# Designing a minibinder against a GYD family protein

The target is a GYD family protein from Pseudomonadota.

Target sequence: MPLYVMATELSADRQSDPKTLELLEKQVEEKIEEICPNIDWIGNYALFGPYNYLDIFHAPDAETAMKVVTLVRTFGHGRTELWPAIDWSNFKSIVRSMPRAAV

Starting binder: SERFSPAEREQAELVAKVVAEVYKALGLTENVEETLSDQARGQGLSPDLKEYALRELRRLLAQ

Modelled complex:
Amino acid sequence: MPLYVMATELSADRQSDPKTLELLEKQVEEKIEEICPNIDWIGNYALFGPYNYLDIFHAPDAETAMKVVTLVRTFGHGRTELWPAIDWSNFKSIVRSMPRAAV
Amino acid sequence: SERFSPAEREQAELVAKVVAEVYKALGLTENVEETLSDQARGQGLSPDLKEYALRELRRLLAQ
């Protein structure tokens, strides 16, 4: 099942109140469970940089992953980015299978 | 006649479809075009391709 990385920057007004953040996150999670089938969460992290959340998950296809992002944008009112990803070991396997110039 | 490649059209149409479906499922109407614009920017759509996606969104929401 494809892997996705989602990075979310909340609007300034939503960053200033921890209680609001908890309620917003609960609302988003409930809607994701309702609208987005077969999401497998790998990790959910708060960030202390230009982005505020990093969420790593499997989804059955790009359309379902986009629904997750759209829900987060709807409630977060900020910038959310979605990156298709593969784990590092799988990437190394792909690279090793490619033709290479001799050393 | 075609200003966009088939792949560009599919990407823009998918963005519009997803936004329309989510907003219909939520029962929301406000800010839908702002959300489409943010999603298009996040997907790297050109300004012209974003405008195409907005037209598709309006069509989907009107039906």

Every structure and effect here comes from a model: plausible, but computed rather than measured.

## L14Y and T35S

We begin with L14Y in the binder's first helix and T35S in its second. The starting design cannot be placed reliably on the target, so their original contacts are unknown. On this prediction, the pair would make binding weaker. The variant is also unplaced, leaving no structural explanation.

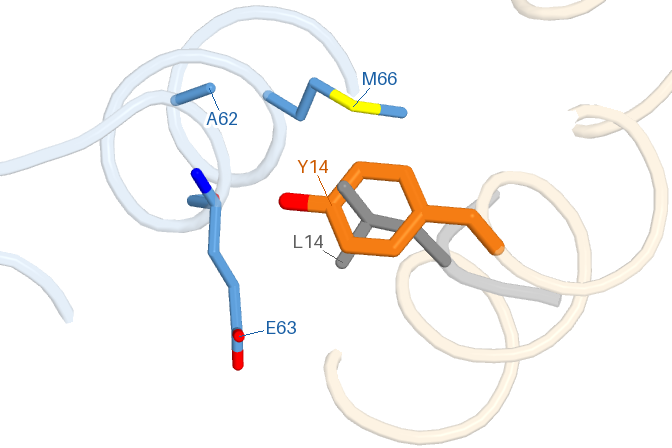
L14Y near target A62, E63 and M66, with the old side chain gray, the new orange and target residues blue. Dashes in these pictures mark polar contacts in a single prediction; the description keeps to bonds found in a majority of the models.

## K17V, L26F and Q43E

Again from the start, K17V and L26F alter helix 1, and Q43E helix 2. Once these substitutions are in, predicted affinity is about unchanged. The placement remains uncertain, and we keep the parent sequence.

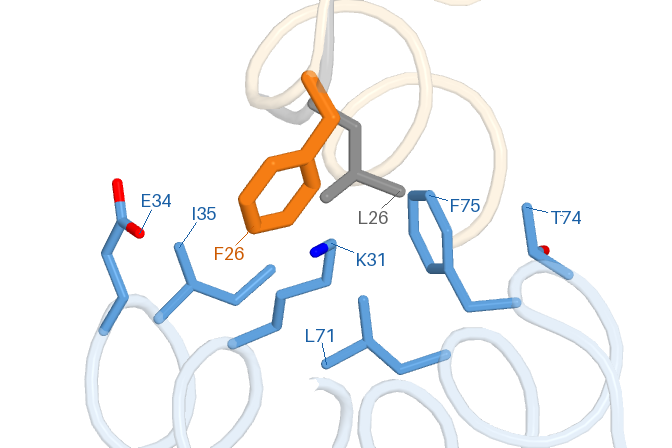
L26F near target K31, I35, L71 and F75.

## E21Q and D38Y

This step removes an acid from each of those helices, with E21Q and D38Y. They leave the binder's modelled hold looser. With no trustworthy complex before or after, we cannot say why.

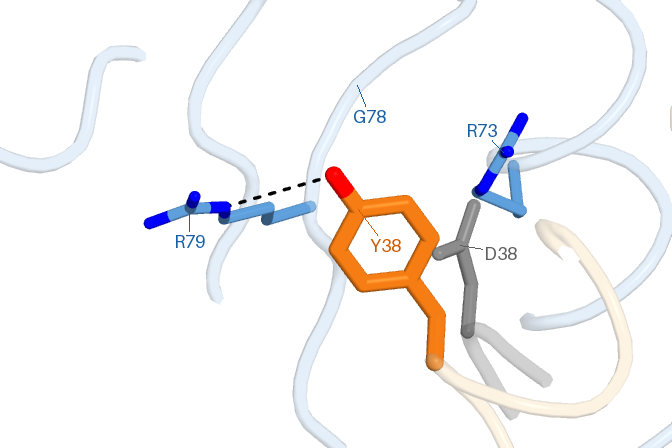
D38Y near target R73, G78 and R79.

## F4Y and V18A

F4Y adds a hydroxyl in the binder's opening loop, and V18A trims a helix 1 side chain, both with unknown contacts. Together they greatly increase predicted affinity, giving us a new parent sequence.

A defined complex now appears. A18 nestles against target M66 and K67, while Y4 makes no lasting contact. Alanine may let the helix approach more closely, although neither substitution is tested alone.

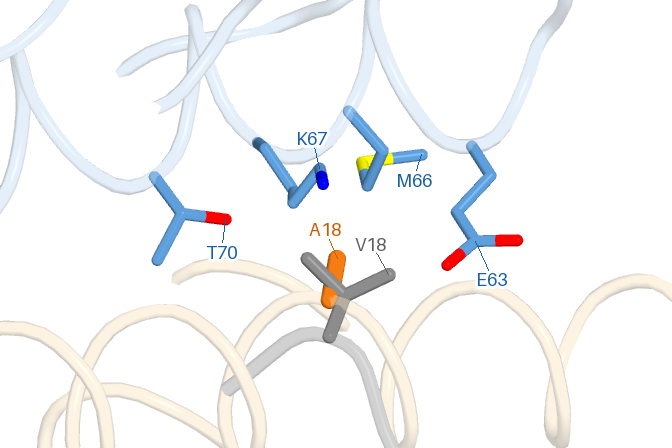
V18A beside target M66, K67 and T70.

## D38R, G42Q and Q43E

In helix 2, we try D38R, G42Q and Q43E. D38 forms salt bridges with target R73 and R79, G42 grazes target T80 and E81, and Q43 meets target M66 and L82. Versus the parent sequence, the variant is predicted to bind far worse.

Q42 hydrogen-bonds to target R73 and nearby backbone, and E43 pairs with R73. But R38 finds no steady partner, and binder V22 and L26 lose contacts. Those losses may outweigh the gains.

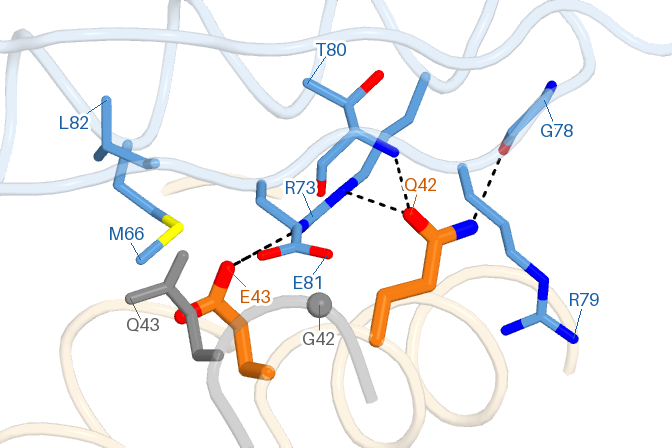
Q43E and G42Q near target M66, R73, T80 and L82.

## K17P, A18P and Y23E

Next come K17P, A18P and Y23E in helix 1. K17 forms a salt bridge with target E63, A18 touches target M66 and K67, and Y23 brushes target T74. On this prediction, binding would be much weaker. The complex becomes uncertain, probably because adjacent prolines disrupt the helix's backbone hydrogen bonds.

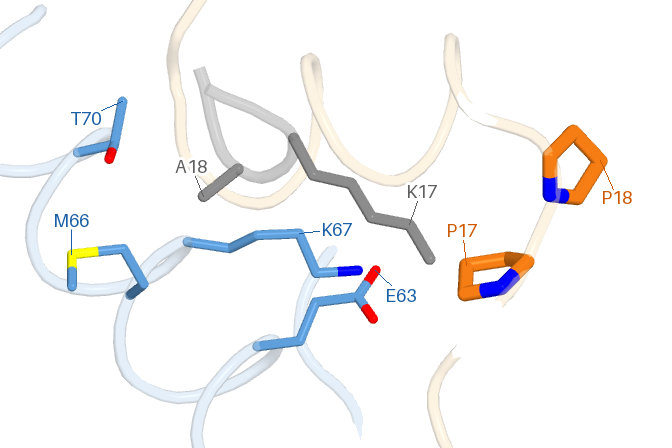
A18P and K17P overlaid on the parent's pose, near target E63, M66 and K67.

## L14P, V15Y and K17R

L14P, V15Y and K17R replace residues that together cover target A62, E63 and M66. With these in place, expected affinity is lower. Y15 still meets target M66 and R17 keeps the salt bridge, but P14 reaches only target E63. Lost nonpolar contact and a strained helix are plausible causes.

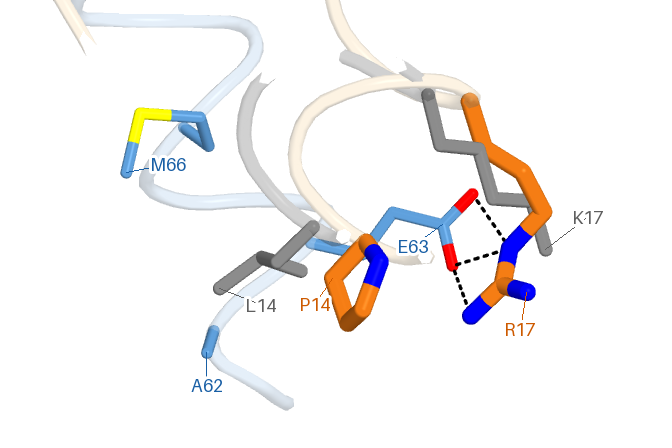
L14P and K17R beside target A62, E63 and M66.

## D38R, Q39N and G42Q

We revisit D38R and G42Q, now with Q39N. D38 pairs with target R73 and R79, Q39 touches R73 and hydrogen-bonds to target T80, and G42 makes only glancing contact. The trio tightens the modelled hold and is carried forward.

N39 rests against target T70 and R73, Q42 reaches target R79 and the T80 backbone, and R38 only skims the surface. Binder N39, Q42 and Q43 all hydrogen-bond to R73, so neutral amides seem to suit this arginine. The contrast with the earlier D38R step could reflect gaining N39, keeping Q43, or both.

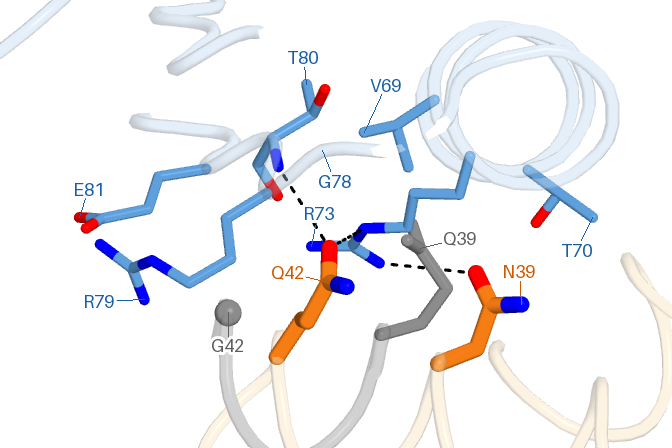
Q39N and G42Q around target T70, R73, R79 and T80.

## A25Y and N39R

A25Y enlarges a residue touching target I35, and N39R replaces an amide bonded to target R73. Within the binder, these changes sharply decrease predicted affinity, and no dependable placement remains. Tyrosine may crowd I35, while arginine may repel R73.

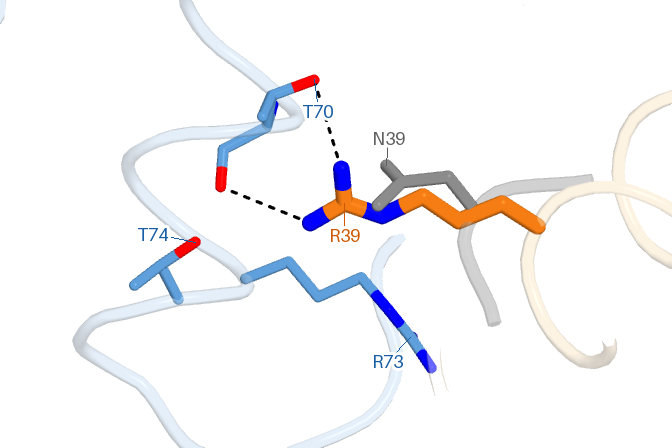
N39R near target T70, R73 and T74.

## L14M, E21I and N39D

Now take L14M, E21I and N39D. L14 touches target E63, E21 forms a salt bridge with target K67, and N39 bonds to target R73. Versus the parent sequence, this is predicted to bind far worse, with no settled position. Aspartate might seem a natural partner for R73, but it lacks asparagine's hydrogen-bond donor. Losing polarity at binder position 21 could matter too.

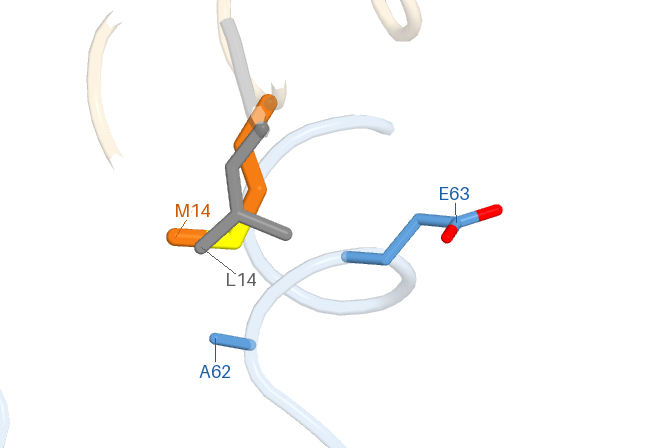
L14M near target A62 and E63.

## A18Q, L26S and Q42N

A18Q and L26S alter contacts with target M66, K67 and F75, while Q42N shortens the amide reaching target R73 and T80. On this prediction, they would make binding much weaker. The model cannot place the variant. Crowding at 18, lost hydrophobic contact at 26 and insufficient reach at 42 are all candidates.

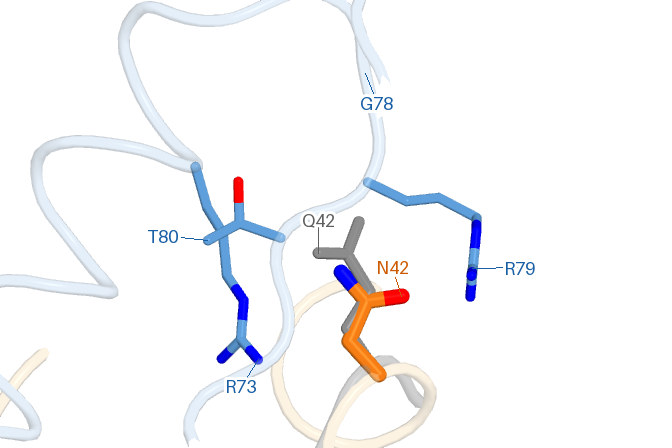
Q42N overlaid on the parent's pose, near target R73, R79 and T80.

## A18G, V22E and L28V

Here we make A18G, V22E and L28V. A18 meets target M66 and K67, V22 lies against target T70 and L71, and loop residue L28 has no regular partner. Once these are in, expected affinity is far lower and the placement unreliable. Glycine may loosen the helix, and glutamate probably buries charge against a nonpolar surface.

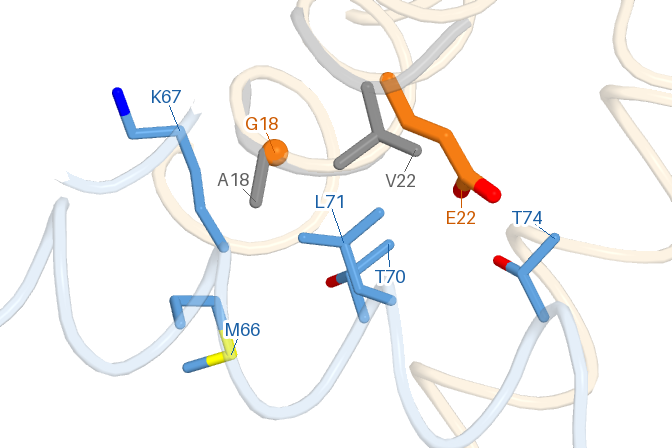
V22E and A18G overlaid on the parent's pose, near target M66, K67, T70 and L71.

## R3N, A18V and E21D

R3N changes a loop residue free of the target, while A18V and E21D change two neighbors of target K67. They leave the modelled hold much looser.

V18 adds contact with target E63, and D21 keeps the salt bridge, but Q42 loses touch with target R79. Since the starting design also has V18, we may suspect that its bulk shifts the binder.

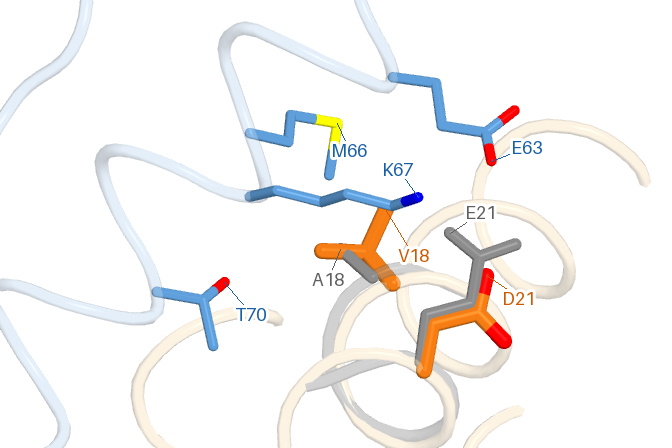
A18V and E21D beside target E63, M66 and K67.

## V15R and L26Y

V15R and L26Y replace helix 1 residues touching target M66 and F75, respectively. These changes greatly decrease predicted affinity, leaving the complex undefined. Both put polar groups against hydrophobic partners, which may be costly.

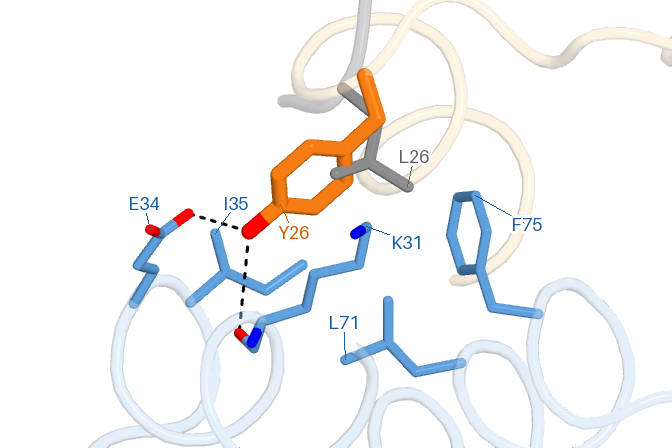
L26Y near target K31, I35, L71 and F75.

## E2P and K50A

E2P lies in the binder's opening loop and K50A in helix 3, and neither original residue steadily touches the target. Versus the parent sequence, the variant is predicted to bind better, so we keep both. The new residues also stay clear of the target, so contacts do not explain the gain. An effect on the binder's own fold is possible.

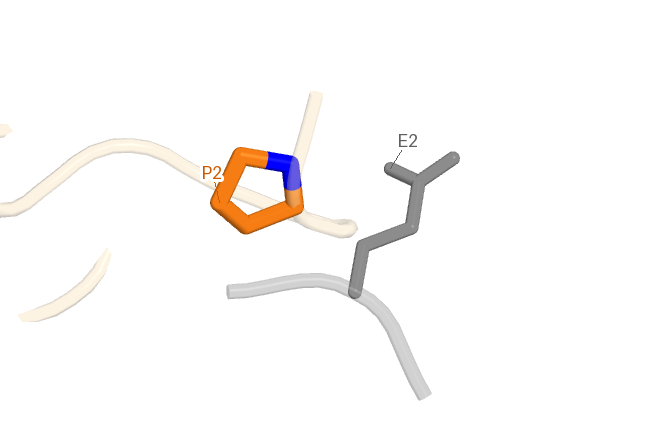
E2P, with no target residue close enough to draw.

## L14M and L26V

With L14M and L26V, we vary a leucine touching target E63 and another spanning target K31, I35 and F75. On this prediction, binding would be weaker. M14 adds target A62, but V26 no longer reaches I35, and Q42 loses a backbone hydrogen bond to target R73. Valine may be too short for this patch.

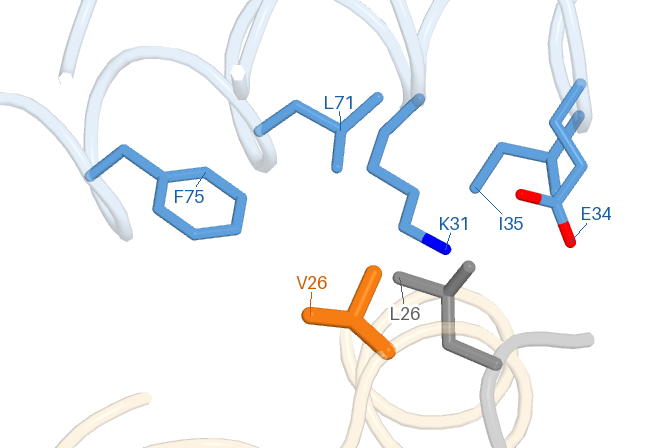
L26V near target K31, I35 and F75.

## E21D and R58K

E21D shortens the acid paired with target K67, and R58K changes a helix 3 residue with no stable target contact. With both in the sequence, predicted affinity is higher, and this becomes the parent sequence.

D21 still touches K67, but loses the salt bridge and sits near negatively charged target E63. K58 stays free, while N39 gains a hydrogen bond to target T74. That bond may help, though the contacts offer no clear explanation.

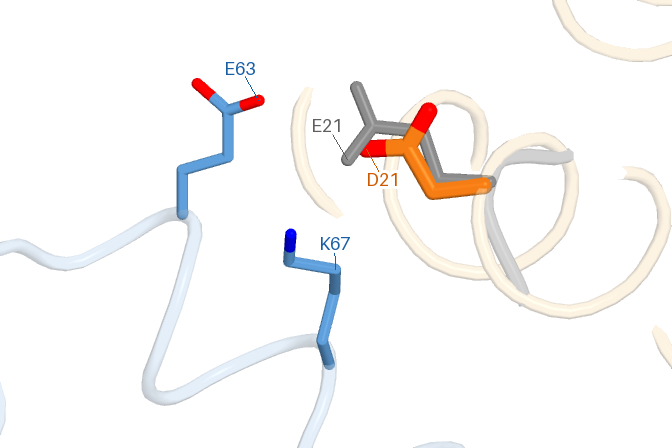
E21D beside target E63 and K67.

## L14K and N39Q

L14K adds a charge beside target E63, and N39Q lengthens the amide fitted among target T70, R73 and T74. They leave the modelled hold far looser, with no credible placement. Glutamine is compatible with an earlier complex, but may fit poorly alongside Q42. Lysine may also sacrifice useful nonpolar contact.

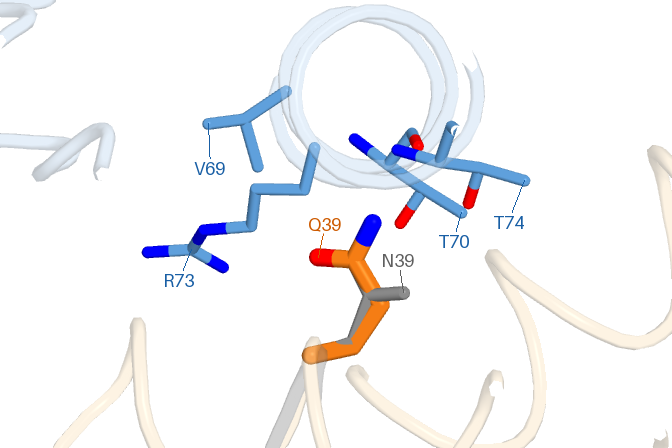
N39Q overlaid on the parent's pose, near target T70, R73 and T74.

## V22Q and R38K

V22Q replaces the valine against target T70 and L71, and R38K the arginine now hydrogen-bonded to the backbone of target R73 and G76. Together they sharply decrease predicted affinity, and the model cannot settle on a complex. Glutamine, like glutamate, may be too polar at 22, and lysine may not reproduce arginine's bonds.

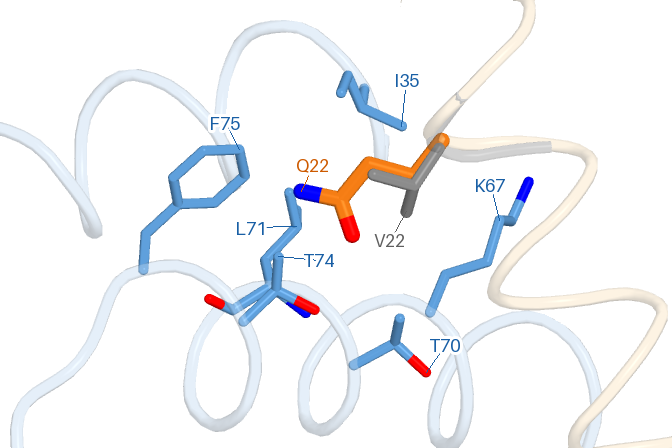
V22Q overlaid on the parent's pose, near target T70, L71 and T74.

## What this target wants

The best design carries E2P, F4Y, V18A, E21D, D38R, Q39N, G42Q, K50A and R58K. It has a confidently modelled interface and is predicted to bind far better than the start.

Final binder: SPRYSPAEREQAELVAKAVADVYKALGLTENVEETLSRNARQQGLSPDLAEYALRELKRLLAQ

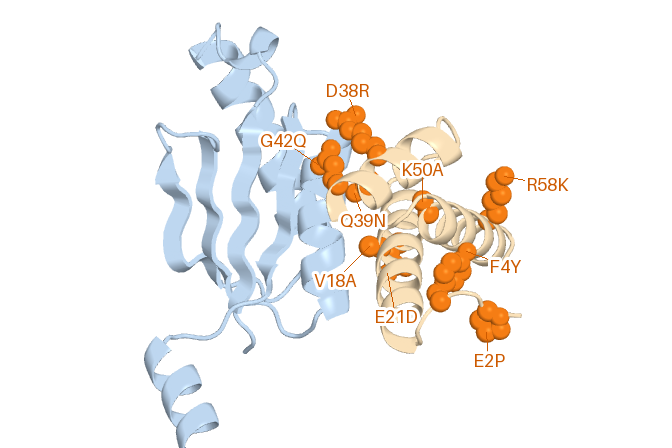
The final complex, with the target pale blue, the binder pale orange and substituted side chains as orange spheres.

Since substitutions come in groups, individual preferences remain inferences. Along binder helix 1, the predictions favor a close, largely nonpolar fit: V15 and a small A18 at target M66, V22 at target T70 and L71, A25 at target I35, and L26 spanning target K31, I35 and F75. Nearby, L14 and K17 meet target E63, the lysine through a salt bridge, and D21 touches target K67.

Along helix 2, they favor hydrogen bonding around target R73: a short amide at 39, longer amides at 42 and 43, and R38 reaching the target's backbone, with binder T35 resting against target T74.

They disfavor prolines within helix 1, extra bulk at 18 or 25, polar groups at 15, 22 or 26, and charge at 39 or 43. Above all, they favor these close-fitting side chains over simply collecting salt bridges.